# Nanobody mutations against a Pseudomonas Xre/MbcA/ParS antitoxin protein

The site posed a mixed chemical problem: hydrophobic side chains lay among charged groups and exposed backbone, so a binder had to cover the greasy surface without stranding polar atoms away from water. It belonged to a Pseudomonas protein containing an antitoxin Xre/MbcA/ParS toxin-binding domain.

Target sequence: MHLCVEFRENKIDKQVLEAATSLFGGDKQKALNWLNSPARALGGVKPVDASTNDVLLLINRLEYGVLQ

Starting nanobody (VHH): QVQLVETGGGLVQPGGSLRLSCTASGFTSRINNMRWVRQAPGKGLEWLSGIRVFTGTTTYADSVKGRFTISRDNAKNTLYLQMNSLQPDDTAVYFCAATRVTPGPDGYEFVRRDYWGQGTQVTVSS

Co-folded model of the target and the binder:
């Protein structure tokens, strides 16, 4: 539902939304859908319900692999 | 396929400046990020700076921030690294790298494809 997605976007940390959008090749809608879906890497927690640091670390690992 | 070609390396005196270029060709529309990495003689790879292609966000390693600036010209598919205040310990082969990230159908598995240039030598010496 478009209204639900817009409300969830407004609650989402700007850095998290930017990083997730990059992960999905600039597709913000796919990024928002992913952020609202349970993530196995977060123990089944949705990224929007997890800490910003945990989500940014997850996205960095998915995007870059191992950062040094 | 994506091919990356670095240019602009050379010999420069301490305190000098140099601009590296990395031109991408091939199927470049799906590259998620590009970055500069260097390898000094006898050392491992050191990540220096990156840019997210779709958002423009830039990041820098502490060792180079304030001295190095990453930028990208979308029309030319060219990544730049402006290097100022160069010192002898900046001597290295500098690589351009790019990554394509493809999300899996369920959004839990992501496939990365890395592309690397062949590198350009930068030598900082009197």
């Amino acid at each position: 539902m478009h209204l639900c997605v817009e409300f969830r976007e407004n609650k989402i940390d700007k850095q998290v939304l930017e990083a997730a959008t990059s992960l999905f090749g600039g597709d913000k809608q796919k990024a928002l859908n992913w952020l609202n879906s349970p993530a196995r890497a977060l123990g089944g927690v949705k990224p929007v319900d997890a800490s910003t640091n945990d989500v940014l670390l997850l996205i960095n690992r998915l995007e870059y692999g191992v950062l040094q | 396929q994506v091919q990356l070609v670095e240019t602009g390396g050379g010999l420069v005196q301490p305190g000098g400046s140099l601009r590296l270029s990395c031109t991408a060709s091939g199927f470049t529309s799906r590259i998620n990020n590009m970055r500069w990495v260097r390898q000094a003689p006898g050392k491992g790879l050191e990540w220096l700076s990156g840019i997210r292609v779709f958002t423009g966000t830039t990041t820098y390693a502490d060792s180079v921030k304030g001295r190095f600036t990453i930028s990208r010209d979308n029309a030319k598919n060219t990544l730049y690294l402006q290097m100022n205040s160069l010192q002898p310990d900046d001597t290295a082969v500098y690589f351009c790298a790019a990554t394509r990230v493809t999300p899996g159908p369920d959004g839990y598995e992501f496939v990365r494809r890395d592309y690397w240039g062949q590198g350009t030598q930068v030598t900082v010496s009197s």

All structures and binding effects here were computed, and experiments might show something different. Residues were numbered sequentially along each chain, with no antibody numbering scheme. Every mutation was in the nanobody, and each candidate was compared with the parent sequence, meaning the best design at that point.

## Y108V

With Y108V in CDR3, predicted binding was essentially unchanged. Tyr108 had hydrogen-bonded to the backbone of target Pro38 and rested against Ala39 and Arg40, whereas valine made no lasting contact. Those interactions apparently added little net stability. The parent sequence was kept.

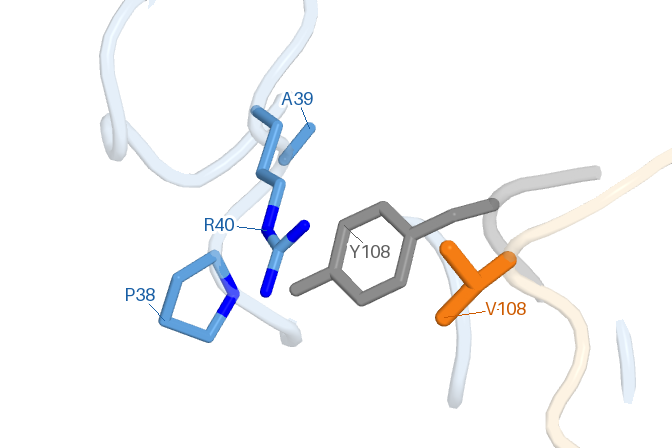
Y108V beside target Pro38, Ala39 and Arg40, with the old side chain gray, the new one orange and target residues blue. Each close-up shows one of several predicted models, with close polar atoms joined by dashes; some don't hold up in repeat predictions, and the text doesn't count them.

## N33V

The CDR1 mutation N33V was predicted to bind more tightly and was carried forward. Asn33 had touched only target Tyr64, while valine lay against both Glu63 and Tyr64. A compact nonpolar branch probably suited the aromatic ring and the glutamate's methylenes better than an amide did. Elsewhere, binder Ile51 gained a backbone hydrogen bond to target Tyr64 and binder Glu109 a salt bridge to target Arg40, although CDR2 lost some packing against target Ala19 and Ser22.

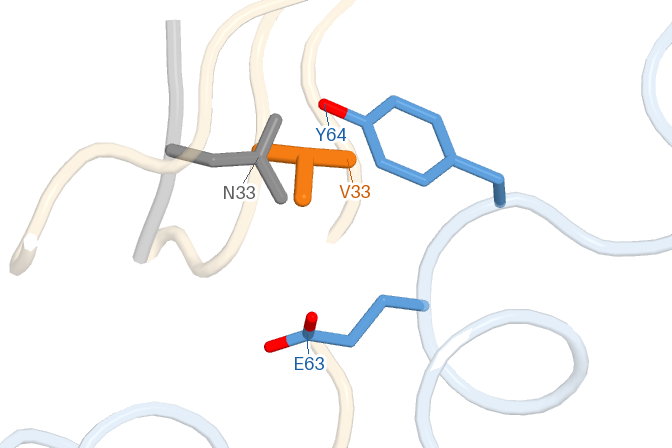
N33V with target Glu63 and Tyr64.

## E109D

E109D in CDR3 left the modelled interface about as good as before. The shorter aspartate only grazed target Arg40, where glutamate had formed a salt bridge. Exposed ion pairs compete with water, which may explain why losing this one cost so little. The parent sequence stood.

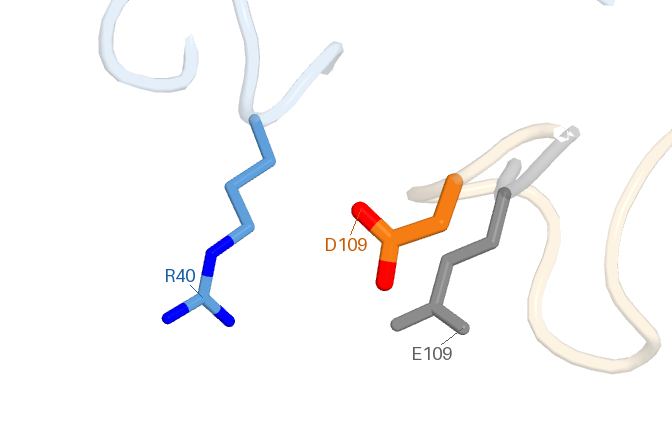
E109D next to target Arg40.

## F54Y

Predicted binding held steady with F54Y in CDR2. Phe54 had covered target Thr21, Ser22 and Gly26, and tyrosine settled over Gly25 and Gly26. Either flat ring seemed able to lie on these small residues, and the candidate was not adopted.

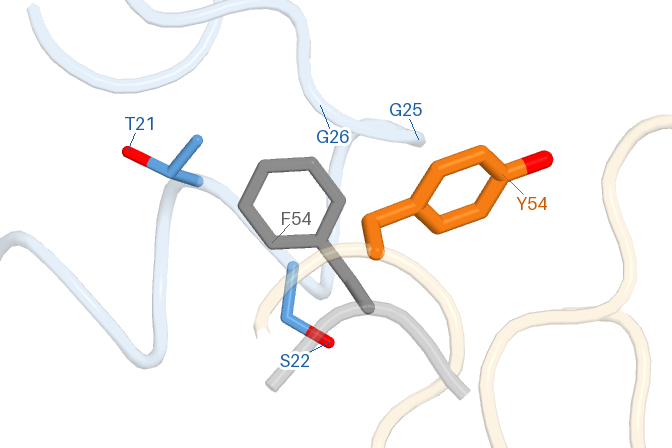
F54Y with target Thr21, Ser22, Gly25 and Gly26.

## N32F and V33T

When N32F and V33T were combined in CDR1, the modelled interface deteriorated sharply. Asn32 had hydrogen-bonded to target Glu63 and the Leu23 backbone, beside the contacts of binder Val33. The candidate could not be placed reliably on the target. Phenylalanine added bulk and removed hydrogen-bonding groups, while threonine made a nonpolar contact more polar, so either could have been responsible.

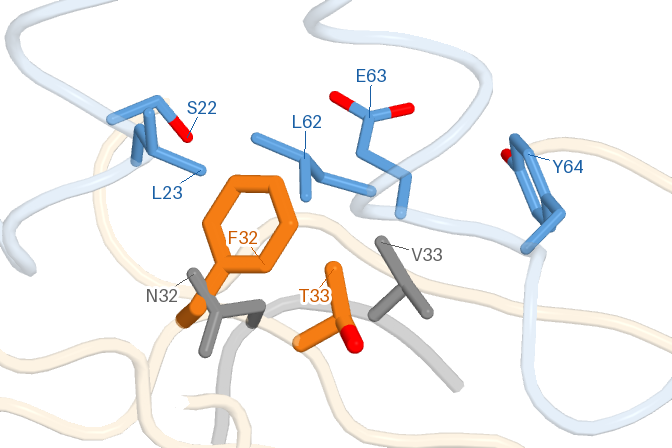
N32F and V33T near target Ser22, Leu23, Leu62, Glu63 and Tyr64.

## N32S and E109D

Pairing N32S in CDR1 with E109D in CDR3 improved the modelled interface, and both entered the parent sequence. Ser32 gave up contact with target Glu63 but kept the hydrogen bond to the Leu23 backbone and nestled against that residue. Asp109 now formed a salt bridge with target Arg40, and binder Arg30 gained hydrogen bonds to the backbone of target Gly25 and Gly26, though some CDR3 packing was lost. Since E109D alone had been neutral, the gain probably came from serine or from the combination.

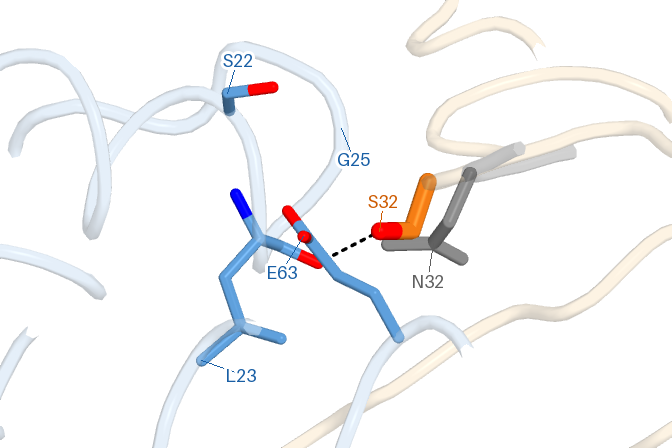
N32S with target Ser22, Leu23, Gly25 and Glu63.

## V33A

The V33A candidate was predicted to bind much more weakly. Alanine still touched target Glu63 and Tyr64, while binder Arg112 lost its hydrogen bond to the target Glu63 backbone and other contacts appeared nearby. These shifts did not clearly account for so large a drop, but alanine may have underfilled the space that valine occupied.

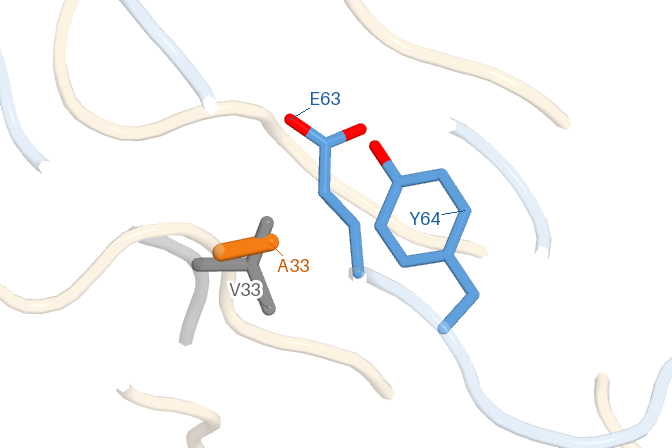
V33A against target Glu63 and Tyr64.

## I31R and F54V

I31R in CDR1 together with F54V in CDR2 caused a large deterioration of the modelled interface. Ile31 had only brushed target Gly25, whereas Phe54 had lain across target Thr21, Ser22 and Gly26. No dependable binding geometry emerged, and the effect of the added charge could not be separated from that of the missing ring.

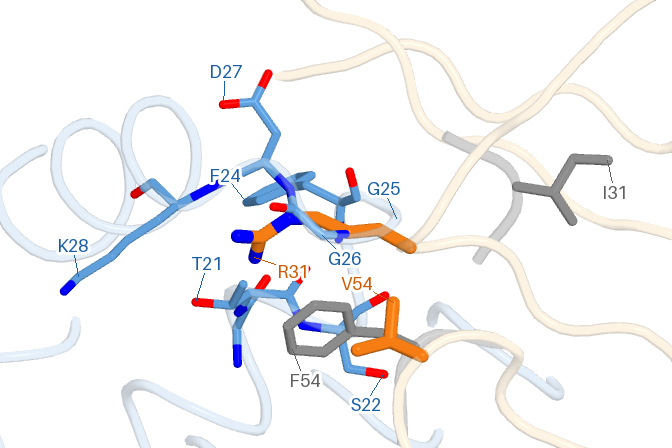
I31R and F54V laid onto the parent sequence's pose, along target residues Ala20 through Lys28.

## S32R

Far weaker binding was predicted for S32R in CDR1. Serine had sat against target Leu23 and hydrogen-bonded to its backbone, but arginine yielded no convincing complex. A position so close to the target's main chain probably lacked room for a long, charged side chain.

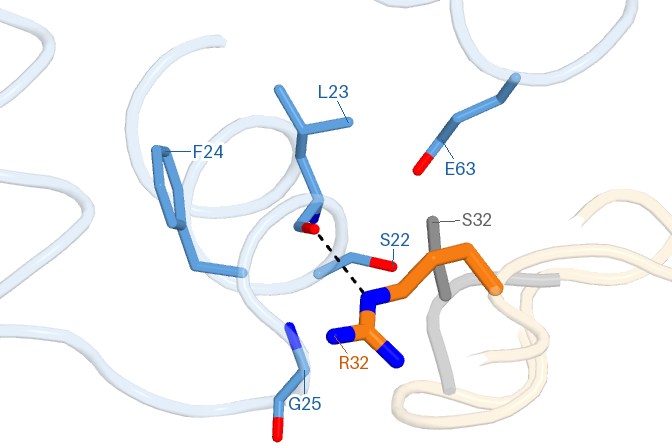
S32R among target Ser22, Leu23, Phe24, Gly25 and Glu63.

## V101A and D109S

With V101A and D109S in CDR3, the modelled interface deteriorated severely. Val101 had contacted target Leu23 and Phe24, and binder Asp109 had paired with target Arg40. The candidate's placement was uncertain. It had a smaller hydrophobic side chain at one position and no charge at the other, so neither mutation could be singled out.

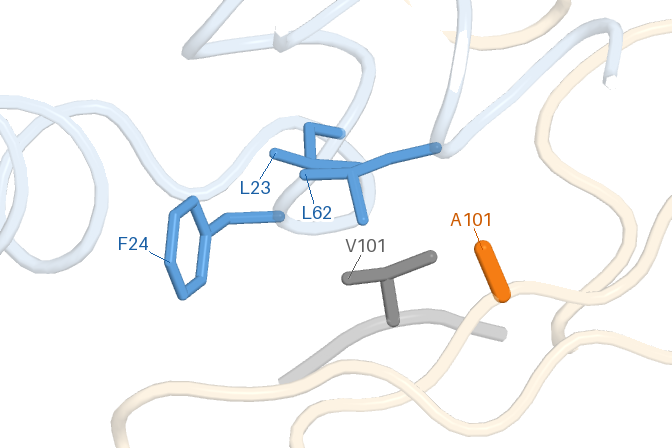
V101A with target Leu23, Phe24 and Leu62.

## F54Q

F54Q in CDR2 was predicted to bind more weakly. Glutamine kept contact with target Ser22 and Gly26 but lost Thr21. Given that tyrosine had been tolerated without touching Thr21, the likelier cause was the exchange of a broad, rigid ring for a flexible polar chain.

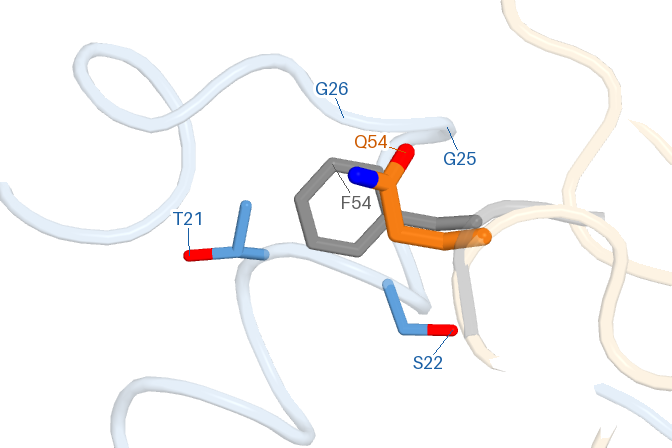
F54Q beside target Thr21, Ser22, Gly25 and Gly26.

## V33S and T57I

The candidate carrying V33S in CDR1 and T57I in CDR2 was predicted to bind far more weakly. Serine lost valine's hold on target Glu63 and Tyr64, while binder position 57 had no persistent contact before or after. The salt bridge from binder Asp109 to target Arg40 also disappeared. The V33A result made position 33 the likelier cause, although this pair did not isolate it.

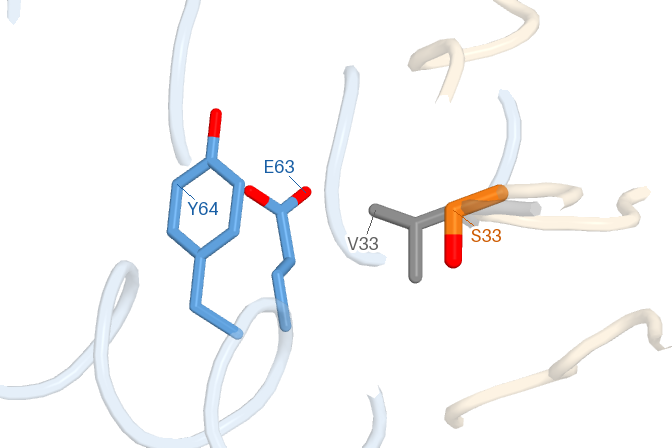
V33S with target Glu63 and Tyr64.

## V33R

V33R made the modelled interface deteriorate greatly. Where valine had fitted against target Glu63 and Tyr64, arginine gave no trustworthy arrangement. A positive charge near a glutamate can look attractive, but the side chain was probably too long and polar for this spot.

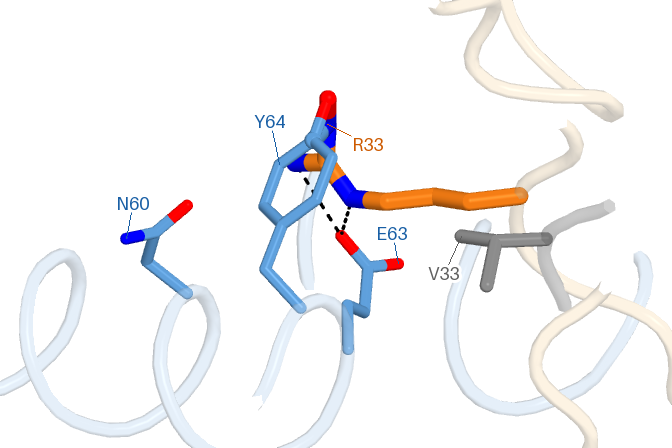
V33R near target Asn60, Glu63 and Tyr64.

## I51L

I51L in CDR2 made no appreciable difference to predicted binding. The backbone hydrogen bond to target Tyr64 gave way to marginal contact, and binder Arg30 lost its bond to the target Gly25 backbone. Neither bond seemed essential, and the parent sequence retained isoleucine.

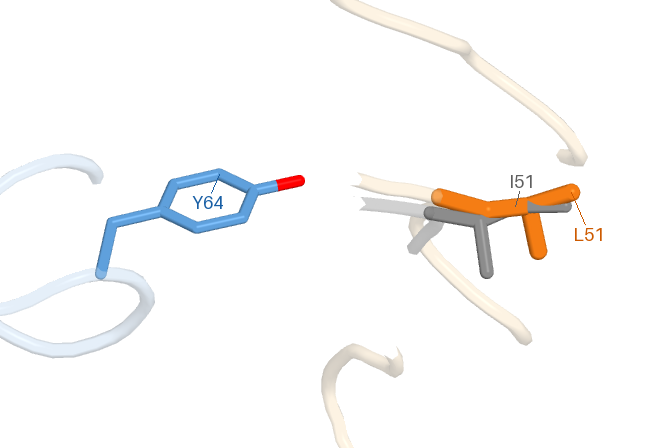
I51L beside target Tyr64.

## F110P

With F110P in CDR3, the nanobody was predicted to bind more tightly, and this became the parent sequence. Proline met the same hydrophobic target residues as phenylalanine: Phe24, Trp34 and Leu62. Target Arg40 gained a salt bridge from binder Asp106 and a hydrogen bond to its backbone from binder Asp109. Proline's constrained ring may have shaped the loop to favor those contacts while still covering the patch.

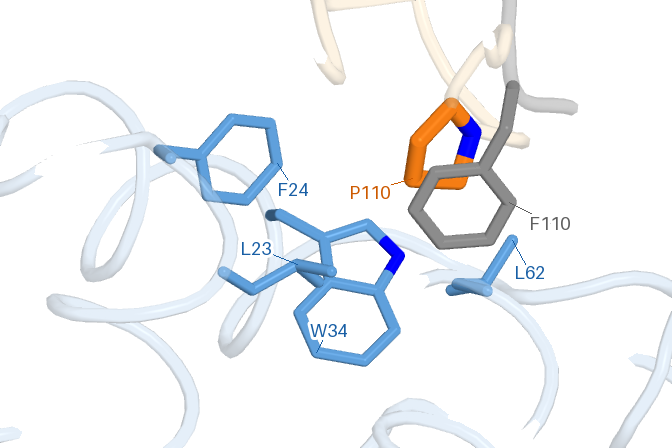
F110P with target Leu23, Phe24, Trp34 and Leu62.

## R112H

The modelled interface deteriorated with R112H in CDR3. Arginine had leaned on target Leu62 and hydrogen-bonded to the backbone of Leu62 and Glu63, whereas histidine only skimmed Leu62 and Gly65, probably for lack of reach. Binder Ile51 also lost its bond to target Tyr64, and a new contact between binder Trp116 and target Leu67 did not compensate.

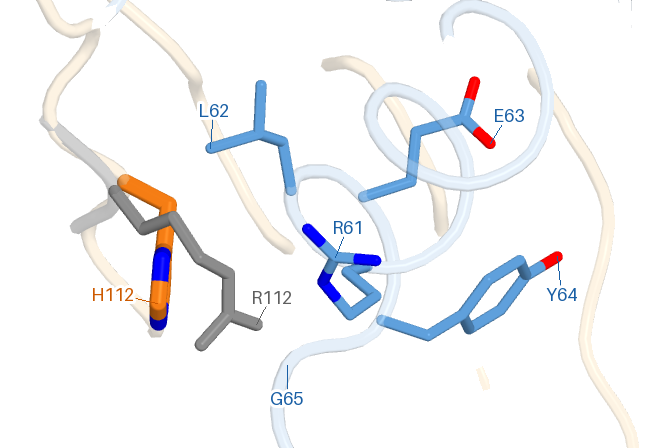
R112H along target Arg61, Leu62, Glu63, Tyr64 and Gly65.

## The resulting nanobody

The best design overall carried N32S, N33V, E109D and F110P. It was predicted to bind far more tightly than the start, with a confidently modelled interface.

Final sequence: QVQLVETGGGLVQPGGSLRLSCTASGFTSRISVMRWVRQAPGKGLEWLSGIRVFTGTTTYADSVKGRFTISRDNAKNTLYLQMNSLQPDDTAVYFCAATRVTPGPDGYDPVRRDYWGQGTQVTVSS

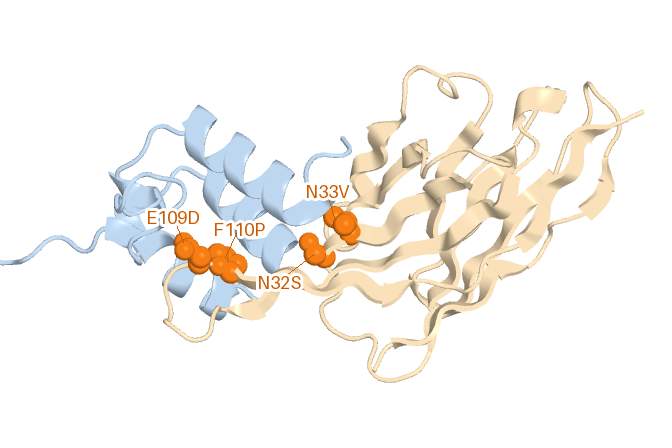
The whole final complex, with the target pale blue, the nanobody pale orange and side chains that differ from the start as orange spheres.

## What the predictions favored

In CDR1, the predictions favored close fit: a small hydrogen-bonding residue at position 32 against the target Leu23 backbone, and valine at 33 against target Glu63 and Tyr64. In CDR2, they favored an aromatic ring at 54 near target Gly26.

In CDR3, the preferred design covered the target's hydrophobic patch with nonpolar Val101 and Pro110. Around it, binder Asp106 and Asp109 paired with target Arg40, and binder Arg112 reached the backbone of target Leu62 and Glu63. The individual importance of Val101 and the acids remained unsettled, while binder positions 51 and 108 tolerated the substitutions tried.

The changes to avoid in the binder, according to the predictions, were bulky residues at 32, smaller, much longer or polar residues at 33, loss of the ring at 54, and shortening Arg112 to histidine.